# Minibinder design against an Endozoicomonas DUF1579 protein

The surface covered by the binder was a set of strands bordered by loops, on a DUF1579 family protein from Endozoicomonas (the sequence may be a single domain of it). A 63-residue helical minibinder lay across it, making contact mainly through its first helix, the following loop and its second helix.

Target: MLWQNVLRTFVGEFRVQSHIYRDNEKCTFPGVQTGALVNNGRGVMAQYIANSAEAEPVRMQGMLTYNSSKSRFECAWAGSNVEGIVYYHGQLENEKLVLSQATSDSDRRVMTTEFLDDDHFNVLLNPGMTFPDYQSVSEFSRL

Starting binder: SEDEEEQKRQAKMLIHFLLMKLAGQSLFMTKKQAKKAKKKLKKKMKKYVKKRGIDVDVDKEMR

In silico complex, binder last:
Amino acid sequence: MLWQNVLRTFVGEFRVQSHIYRDNEKCTFPGVQTGALVNNGRGVMAQYIANSAEAEPVRMQGMLTYNSSKSRFECAWAGSNVEGIVYYHGQLENEKLVLSQATSDSDRRVMTTEFLDDDHFNVLLNPGMTFPDYQSVSEFSRL
Amino acid sequence: SEDEEEQKRQAKMLIHFLLMKLAGQSLFMTKKQAKKAKKKLKKKMKKYVKKRGIDVDVDKEMR
């Protein structure tokens, strides 16, 4: 899969269903993500909003780029629920986009995107050791 | 009493809901940020149960 095709997959509007699991308990958060090509097609600028009728929305902004000189993807996210910017970088591995958190912390998280087809993908990103019994899957469907 | 047990159940449900919400929010946090946020939530929940006289072990519920 060419890196340009990977970036184009994230372009457009998506319905997002984010599932958080702990043991037999599940909570689902609906959301919307939009993405647009930037930097002459070498990046995607994304905005994500988690919809909740009962709570203030989570708003995130991110950018996913391809760095040709390092032959890797690079990703940055910022938003209303965090202080600062969180960085990831990585590669396609076995047809999946595998991005590891760029941090010196022992609790490095891995964000894995599983491409189902041109209009559907899943993003796996667990909360980490602060929430050790939790798992998360976000399902994206192009609108 | 039945009222006290219902109050305990409602408090546990609130704690678990807020913890699960925070776990979702932590996806884009650093380890330090996530720990700080969890500690802050724990302090809030301890104040909440103490103020209302609810007999819930917040440390256990937020494990």

All structures and outcomes here came from a predictive model, and real binding may differ. Each candidate was made from the best design so far, called the parent, and compared with it. Mutations are always in the binder.

## The first helix against the strands

The binder with phenylalanine in place of Met20, aspartate in place of Leu27 and glutamate in place of Gln33 was predicted to underperform the parent badly. The model could not place it reliably. Met20 had lain against target Ile20 and Cys27, and Leu27 against target Leu125 and Pro127, greasy surroundings that may suit a charge poorly.

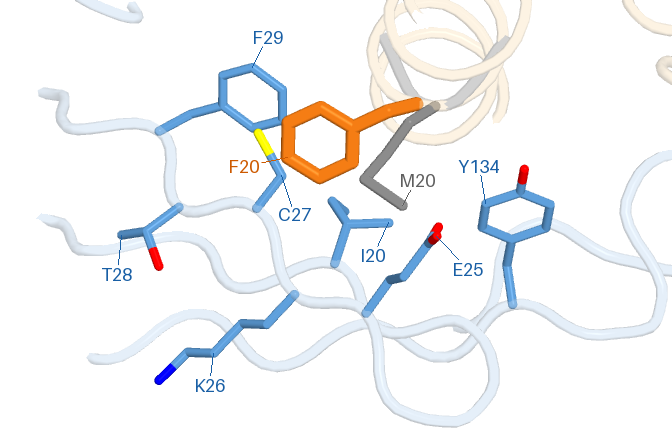
Phenylalanine in place of Met20, overlaid on the parent's pose near target Ile20, Cys27 and Tyr134, with the old side chain gray, the new one orange and target residues blue. Here and below, any dashes link polar atoms that lie close in one sampled model; some don't hold up in repeat predictions, and the text doesn't count them.

In this model, phenylalanine in place of Leu19, isoleucine in place of Leu22, alanine in place of Gly24 and arginine in place of Gln25 appeared to weaken binding. Both leucines had rested on target Phe131, but the candidate's position was too uncertain to show what had been disturbed.

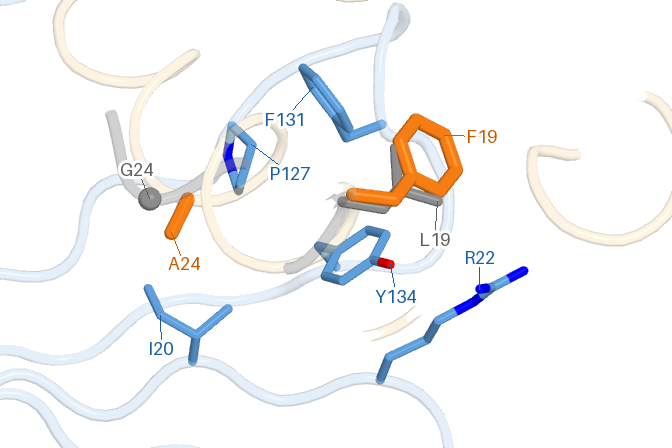
Phenylalanine in place of Leu19 and alanine in place of Gly24, overlaid on the parent's pose near target Ile20 and Phe131.

Alanine in place of Met20 probably left the binder holding the target much more tightly. Methionine had stretched across target Ile20, Glu25, Lys26, Cys27 and Tyr134, whereas alanine touched just Ile20 and Cys27. Further along, binder Leu27 exchanged contacts with target Arg109, Asn126 and Pro127 for Tyr88 and Met111, suggesting that the shorter side chain let the helix settle differently. This candidate became the parent.

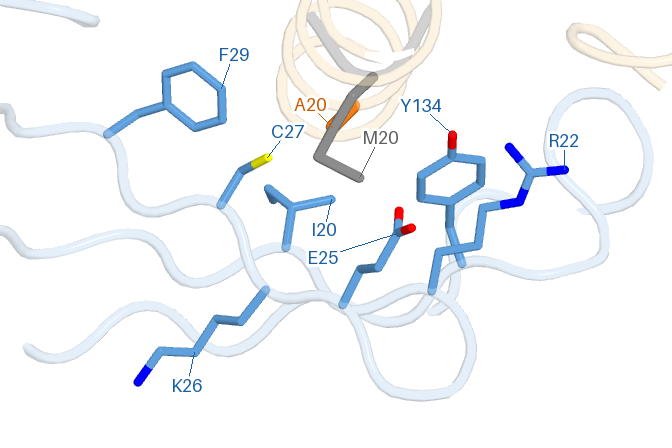
Alanine in place of Met20, beside target Ile20, Cys27 and Phe29.

For the candidate with glycine in place of Leu19, leucine in place of Ala20, histidine in place of Lys21 and leucine in place of Phe28, predicted binding deteriorated sharply. No dependable pose emerged. The mutations restored bulk at position 20, introduced helix-destabilizing glycine and removed the ring that had met target Tyr48, Met60 and Trp77. Any of these could have mattered.

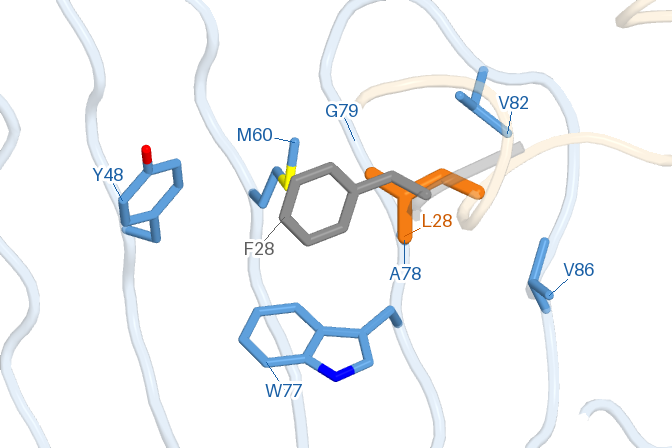
Leucine in place of Phe28, near target Tyr48, Met60 and Trp77.

The binder with phenylalanine in place of Lys21 was predicted to fall far short of the parent. Lysine had lain along target Phe29 and formed a salt bridge with target Glu54. Phenylalanine could not supply that charge, although with no trustworthy pose the cause remained open.

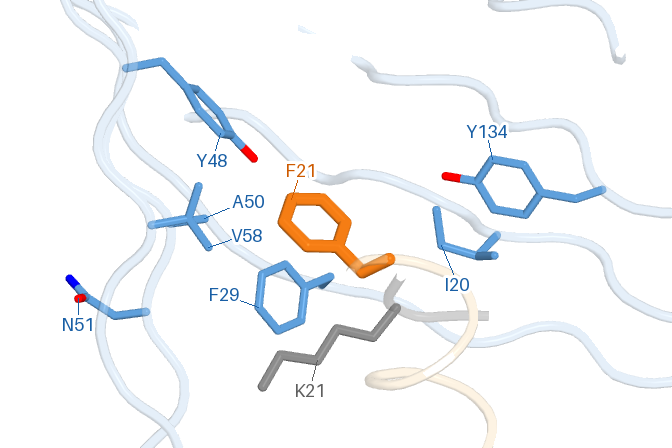
Phenylalanine in place of Lys21, near target Phe29, Ala50 and Val58.

Phenylalanine in place of Ala20, glutamine in place of Ser26, leucine in place of Phe28 and tryptophan in place of Lys38 appeared to make binding much worse in the model. The pose was again unresolved. Crowding at position 20 was plausible, but Ser26 had also touched target Phe131, and Lys38 had hydrogen-bonded to the backbone of target Thr130.

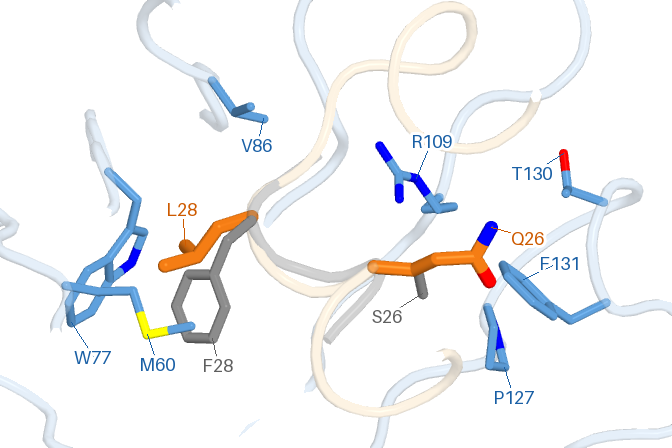
Leucine in place of Phe28 and glutamine in place of Ser26, overlaid on the parent's pose near target Trp77, Arg109 and Phe131.

## The flanks and the connecting loop

Tyrosine in place of His16, isoleucine in place of Phe17, serine in place of Ala34 and leucine in place of Lys38 probably loosened binding greatly. Tyrosine gained hydrogen bonds to the target backbone at Glu25 and Lys26, and serine gained one to target Arg109. However, isoleucine only grazed target Phe29, where phenylalanine had packed, and leucine lost the hydrogen bond to target Thr130. Those losses may have outweighed the gains.

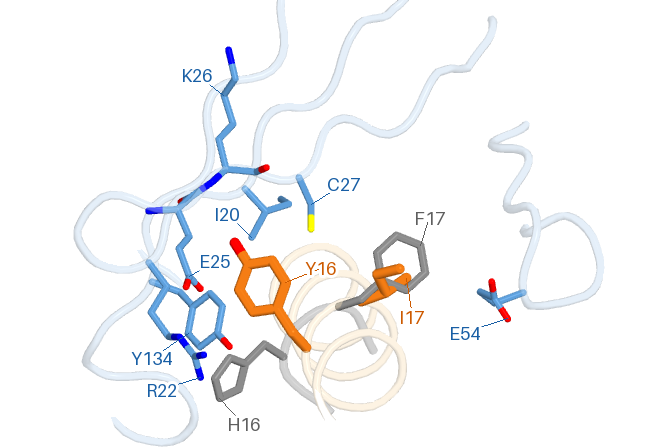
Tyrosine in place of His16 and isoleucine in place of Phe17, near target Arg22, Glu25 and Cys27.

With arginine in place of Met13, glutamine in place of Leu27, glutamate in place of Lys31 and methionine in place of Glu61, predicted binding improved. Glutamine kept leucine's backbone hydrogen bond to target Tyr88 and its packing on Met111 and Leu125. Binder Met29 and Thr30 gained backbone hydrogen bonds to target Gln101 and Arg109, respectively. Yet Arg13 made no lasting contact, Met61 merely retained a bond to target Arg22, and Glu31 brought a like charge near target Asp107. No single mutation could be credited, and all were carried into the new parent.

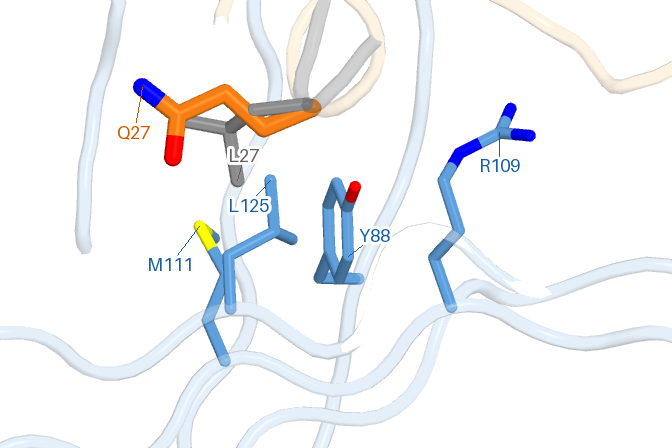
Glutamine in place of Leu27, beside target Tyr88, Met111 and Leu125.

The binder with phenylalanine in place of Leu22, tyrosine in place of Met29 and leucine in place of Met61 was predicted to underperform the parent. The rings kept the existing packing on target Phe131 and Val82. Backbone hydrogen bonds from binder positions 29, 30 and 61 to target Gln101, Arg109 and Arg22, respectively, disappeared, which may explain the decline.

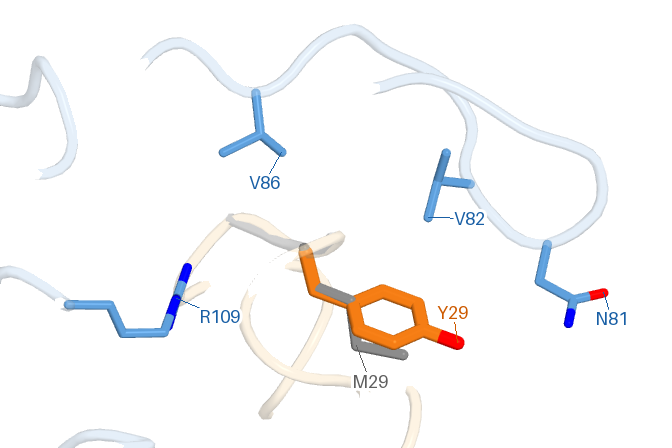
Tyrosine in place of Met29, near target Val82 and Arg109.

In this model, arginine in place of His16, glutamate in place of Met29 and tyrosine in place of Arg63 appeared to leave a much poorer binder. It could not be docked with confidence. Methionine had covered target Val82, close to acidic Glu83, a setting that might disfavor glutamate.

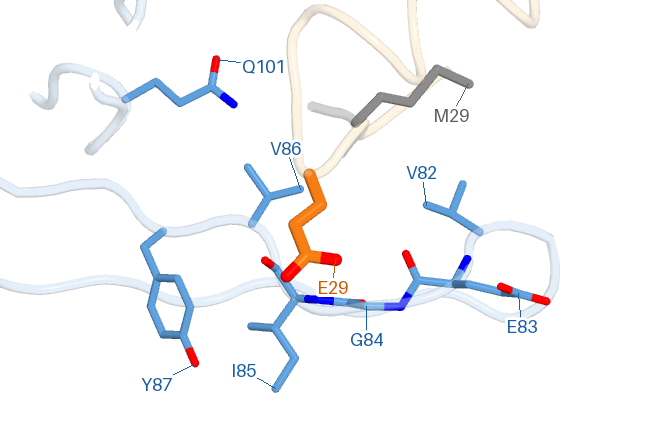
Glutamate in place of Met29, overlaid on the parent's pose near target Val82, Glu83 and Gln101.

Glutamate in place of Phe28, serine in place of Met29 and serine in place of Ala34 probably left binding far weaker. The pose was uncertain, but burying a carboxylate where phenylalanine had met target Tyr48, Met60 and Trp77 would likely be costly.

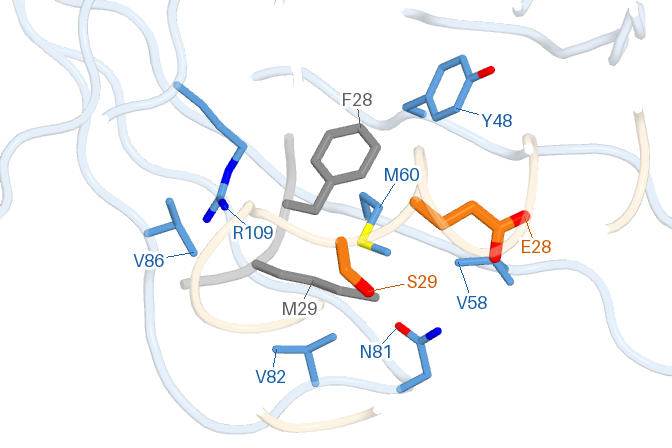
Serine in place of Met29 and glutamate in place of Phe28, overlaid on the parent's pose near target Tyr48, Met60 and Val82.

For the candidate with only arginine in place of His16, binding probably persisted about unchanged. A salt bridge to target Glu25 replaced histidine's hydrogen bond, while binder Thr30 lost its bond to target Arg109. The parent was kept, and arginine alone seemed unlikely to explain the earlier decline involving it.

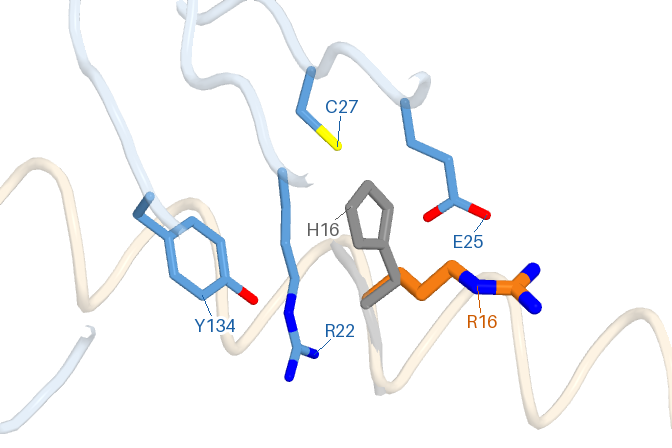
Arginine in place of His16, beside target Glu25 and Arg22.

## The surface around target Phe29

The binder with phenylalanine in place of Lys21, valine in place of Ala23 and leucine in place of Gly24 was predicted to outbind the parent. Phe21 gave up the salt bridge but spread over target Phe29, Ala50, Asn51, Ser52, Ala55 and Val58. Val23 added target Ile20 and Pro127 to alanine's contacts, and Leu24 reached target Ser18, Ile20 and Phe29, where glycine had offered almost nothing.

This broader nonpolar packing apparently outweighed lost backbone bonds to target Arg109, and the candidate became the parent. Since Phe21 alone had fared very poorly in an earlier parent, its effect seemed to depend on the surrounding mutations.

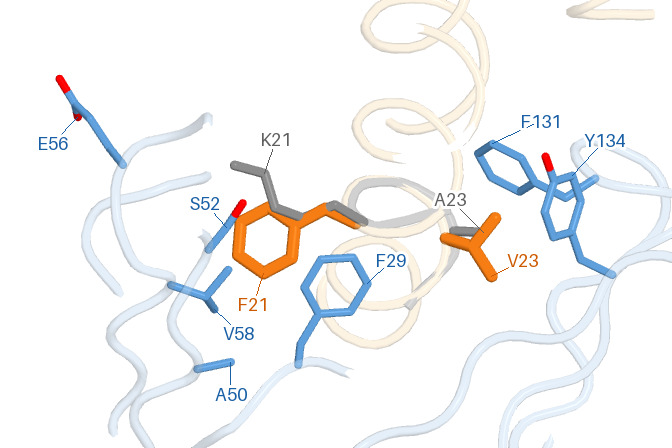
Phenylalanine in place of Lys21 and valine in place of Ala23, near target Phe29, Val58, Phe131 and Tyr134.

Isoleucine in place of Ala20, tyrosine in place of Leu24 and arginine in place of Gln25 appeared to make modelled binding far worse. Isoleucine reached the same target residues as alanine, while tyrosine added a hydrogen bond to target Tyr48. Binder Leu14 and Leu18 lost touch with target Glu54, suggesting that extra bulk had displaced the helix.

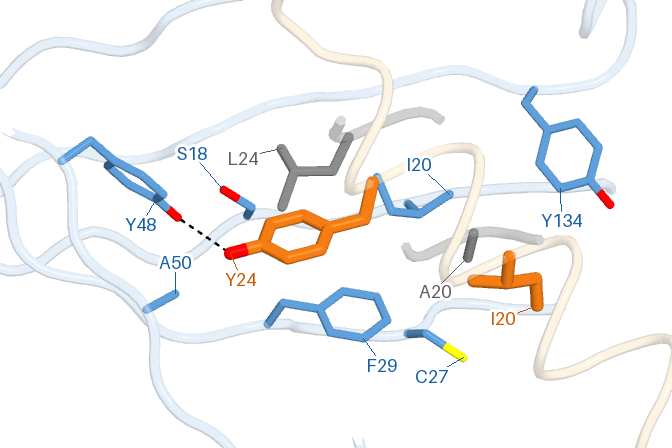
Tyrosine in place of Leu24 and isoleucine in place of Ala20, near target Ile20, Phe29 and Tyr48.

Arginine in place of Phe21, tyrosine in place of Met29 and aspartate in place of Ala34 probably loosened binding. Aspartate formed a salt bridge with target Arg109, as did binder Glu31. Arginine, however, covered less of the target than the ring had, and binder Leu24 left target Ser18 and Ile20. The new charge pairs apparently did not repay the lost packing.

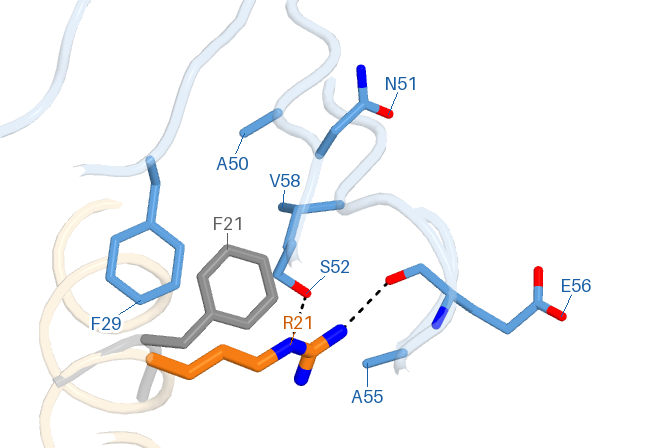
Arginine in place of Phe21, near target Phe29, Ala55 and Glu56.

## The edges of the interface

For the candidate with tyrosine in place of Leu19, tyrosine in place of Gln25 and histidine in place of Met29, predicted binding deteriorated. Tyr19 stayed on target Phe131 and Tyr134, both other residues gained contact with target Val82, and His29 bonded to target Arg109. These contacts did not explain the decline.

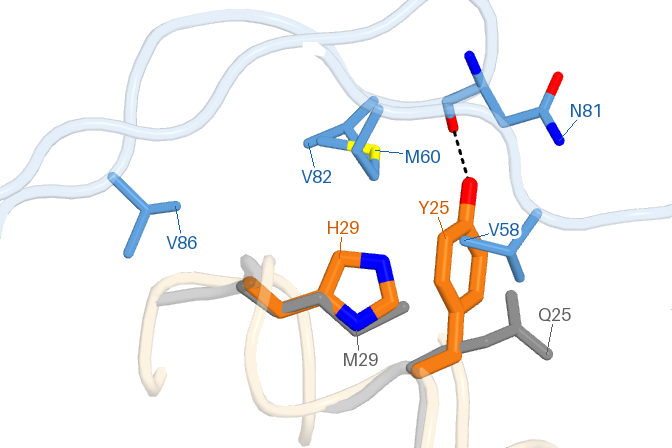
Histidine in place of Met29 and tyrosine in place of Gln25, near target Val58, Asn81 and Val82.

The binder with arginine in place of Gln25 was predicted to roughly match the parent, which was retained. Arginine stayed against target Val58 but lost the hydrogen bond to target Asn81, suggesting that this bond was dispensable.

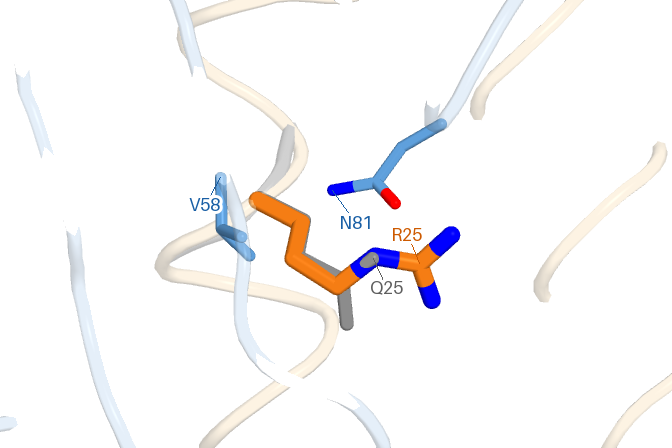
Arginine in place of Gln25, beside target Val58 and Asn81.

In this model, lysine in place of Leu18, phenylalanine in place of Val23, leucine in place of Phe28 and arginine in place of Lys35 appeared to weaken binding. Lys18 bonded to the backbone of target Glu54, and Phe23 exchanged target Pro127 for Leu125, Gln135 and Ser136. Leu28 kept target Met60 and Trp77 but lost Tyr48 and Val58, perhaps underfilling that site.

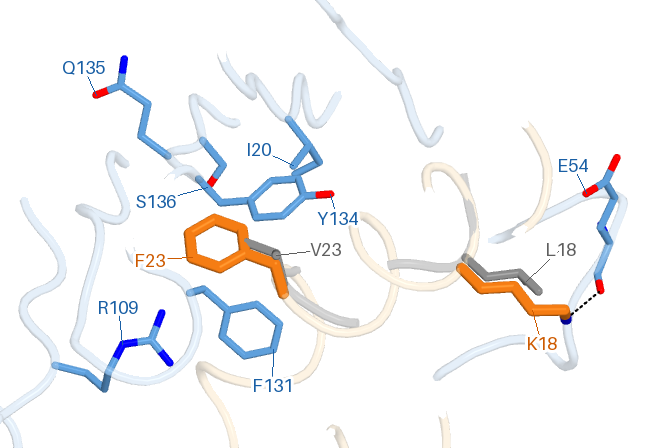
Phenylalanine in place of Val23 and lysine in place of Leu18, near target Glu54, Phe131 and Tyr134.

Phenylalanine in place of Lys32 probably left binding about as tight as before. Neither residue made lasting contact with the target, and the parent stood.

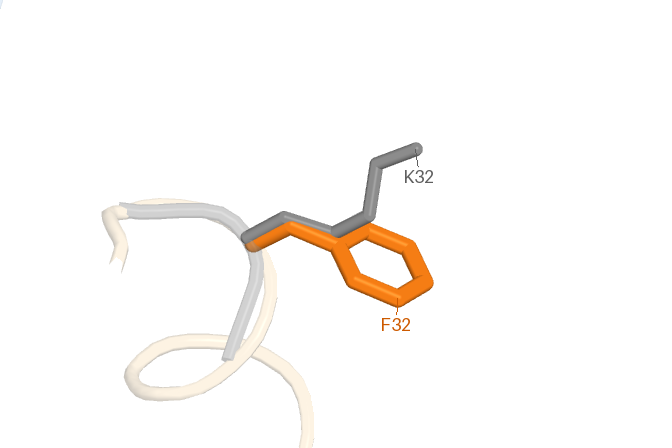
Phenylalanine in place of Lys32, with no target residue close enough to draw.

## What the target wants

The best design carried Arg13, Ala20, Phe21, Val23, Leu24, Gln27, Glu31 and Met61. It had a confidently modelled interface and was predicted to bind far better than the start.

Final binder: SEDEEEQKRQAKRLIHFLLAFLVLQSQFMTEKQAKKAKKKLKKKMKKYVKKRGIDVDVDKMMR

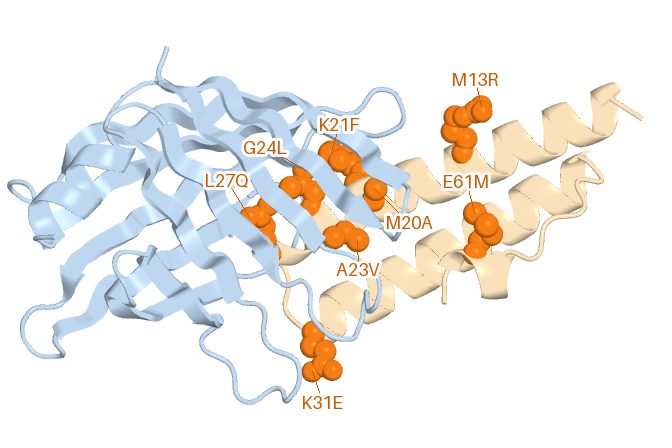
The final complex, with the target pale blue, the binder pale orange and side chains that differ from the start as orange spheres.

The predictions favored a closely fitted, largely nonpolar first helix. The clearest preference was for a small residue at binder position 20, facing target Ile20 and Cys27. Alanine helped on its own, and every candidate with something larger there lost. Binder Phe21, Val23 and Leu24 were favored as a set, covering the target around Phe29, Ile20 and Pro127.

Less directly, the predictions supported keeping binder Phe28 against target Tyr48, Met60 and Trp77, Phe17 against target Phe29, and Leu19 and Leu22 against target Phe131. They also supported keeping Met29 in the loop, though replacements at all these positions came only in combinations. Binder position 27 accepted leucine or glutamine, and positions 16 and 25 tolerated arginine.

The modelled results argued against adding bulk at position 20, shrinking or charging position 28, and giving up close packing for extra hydrogen bonds or salt bridges.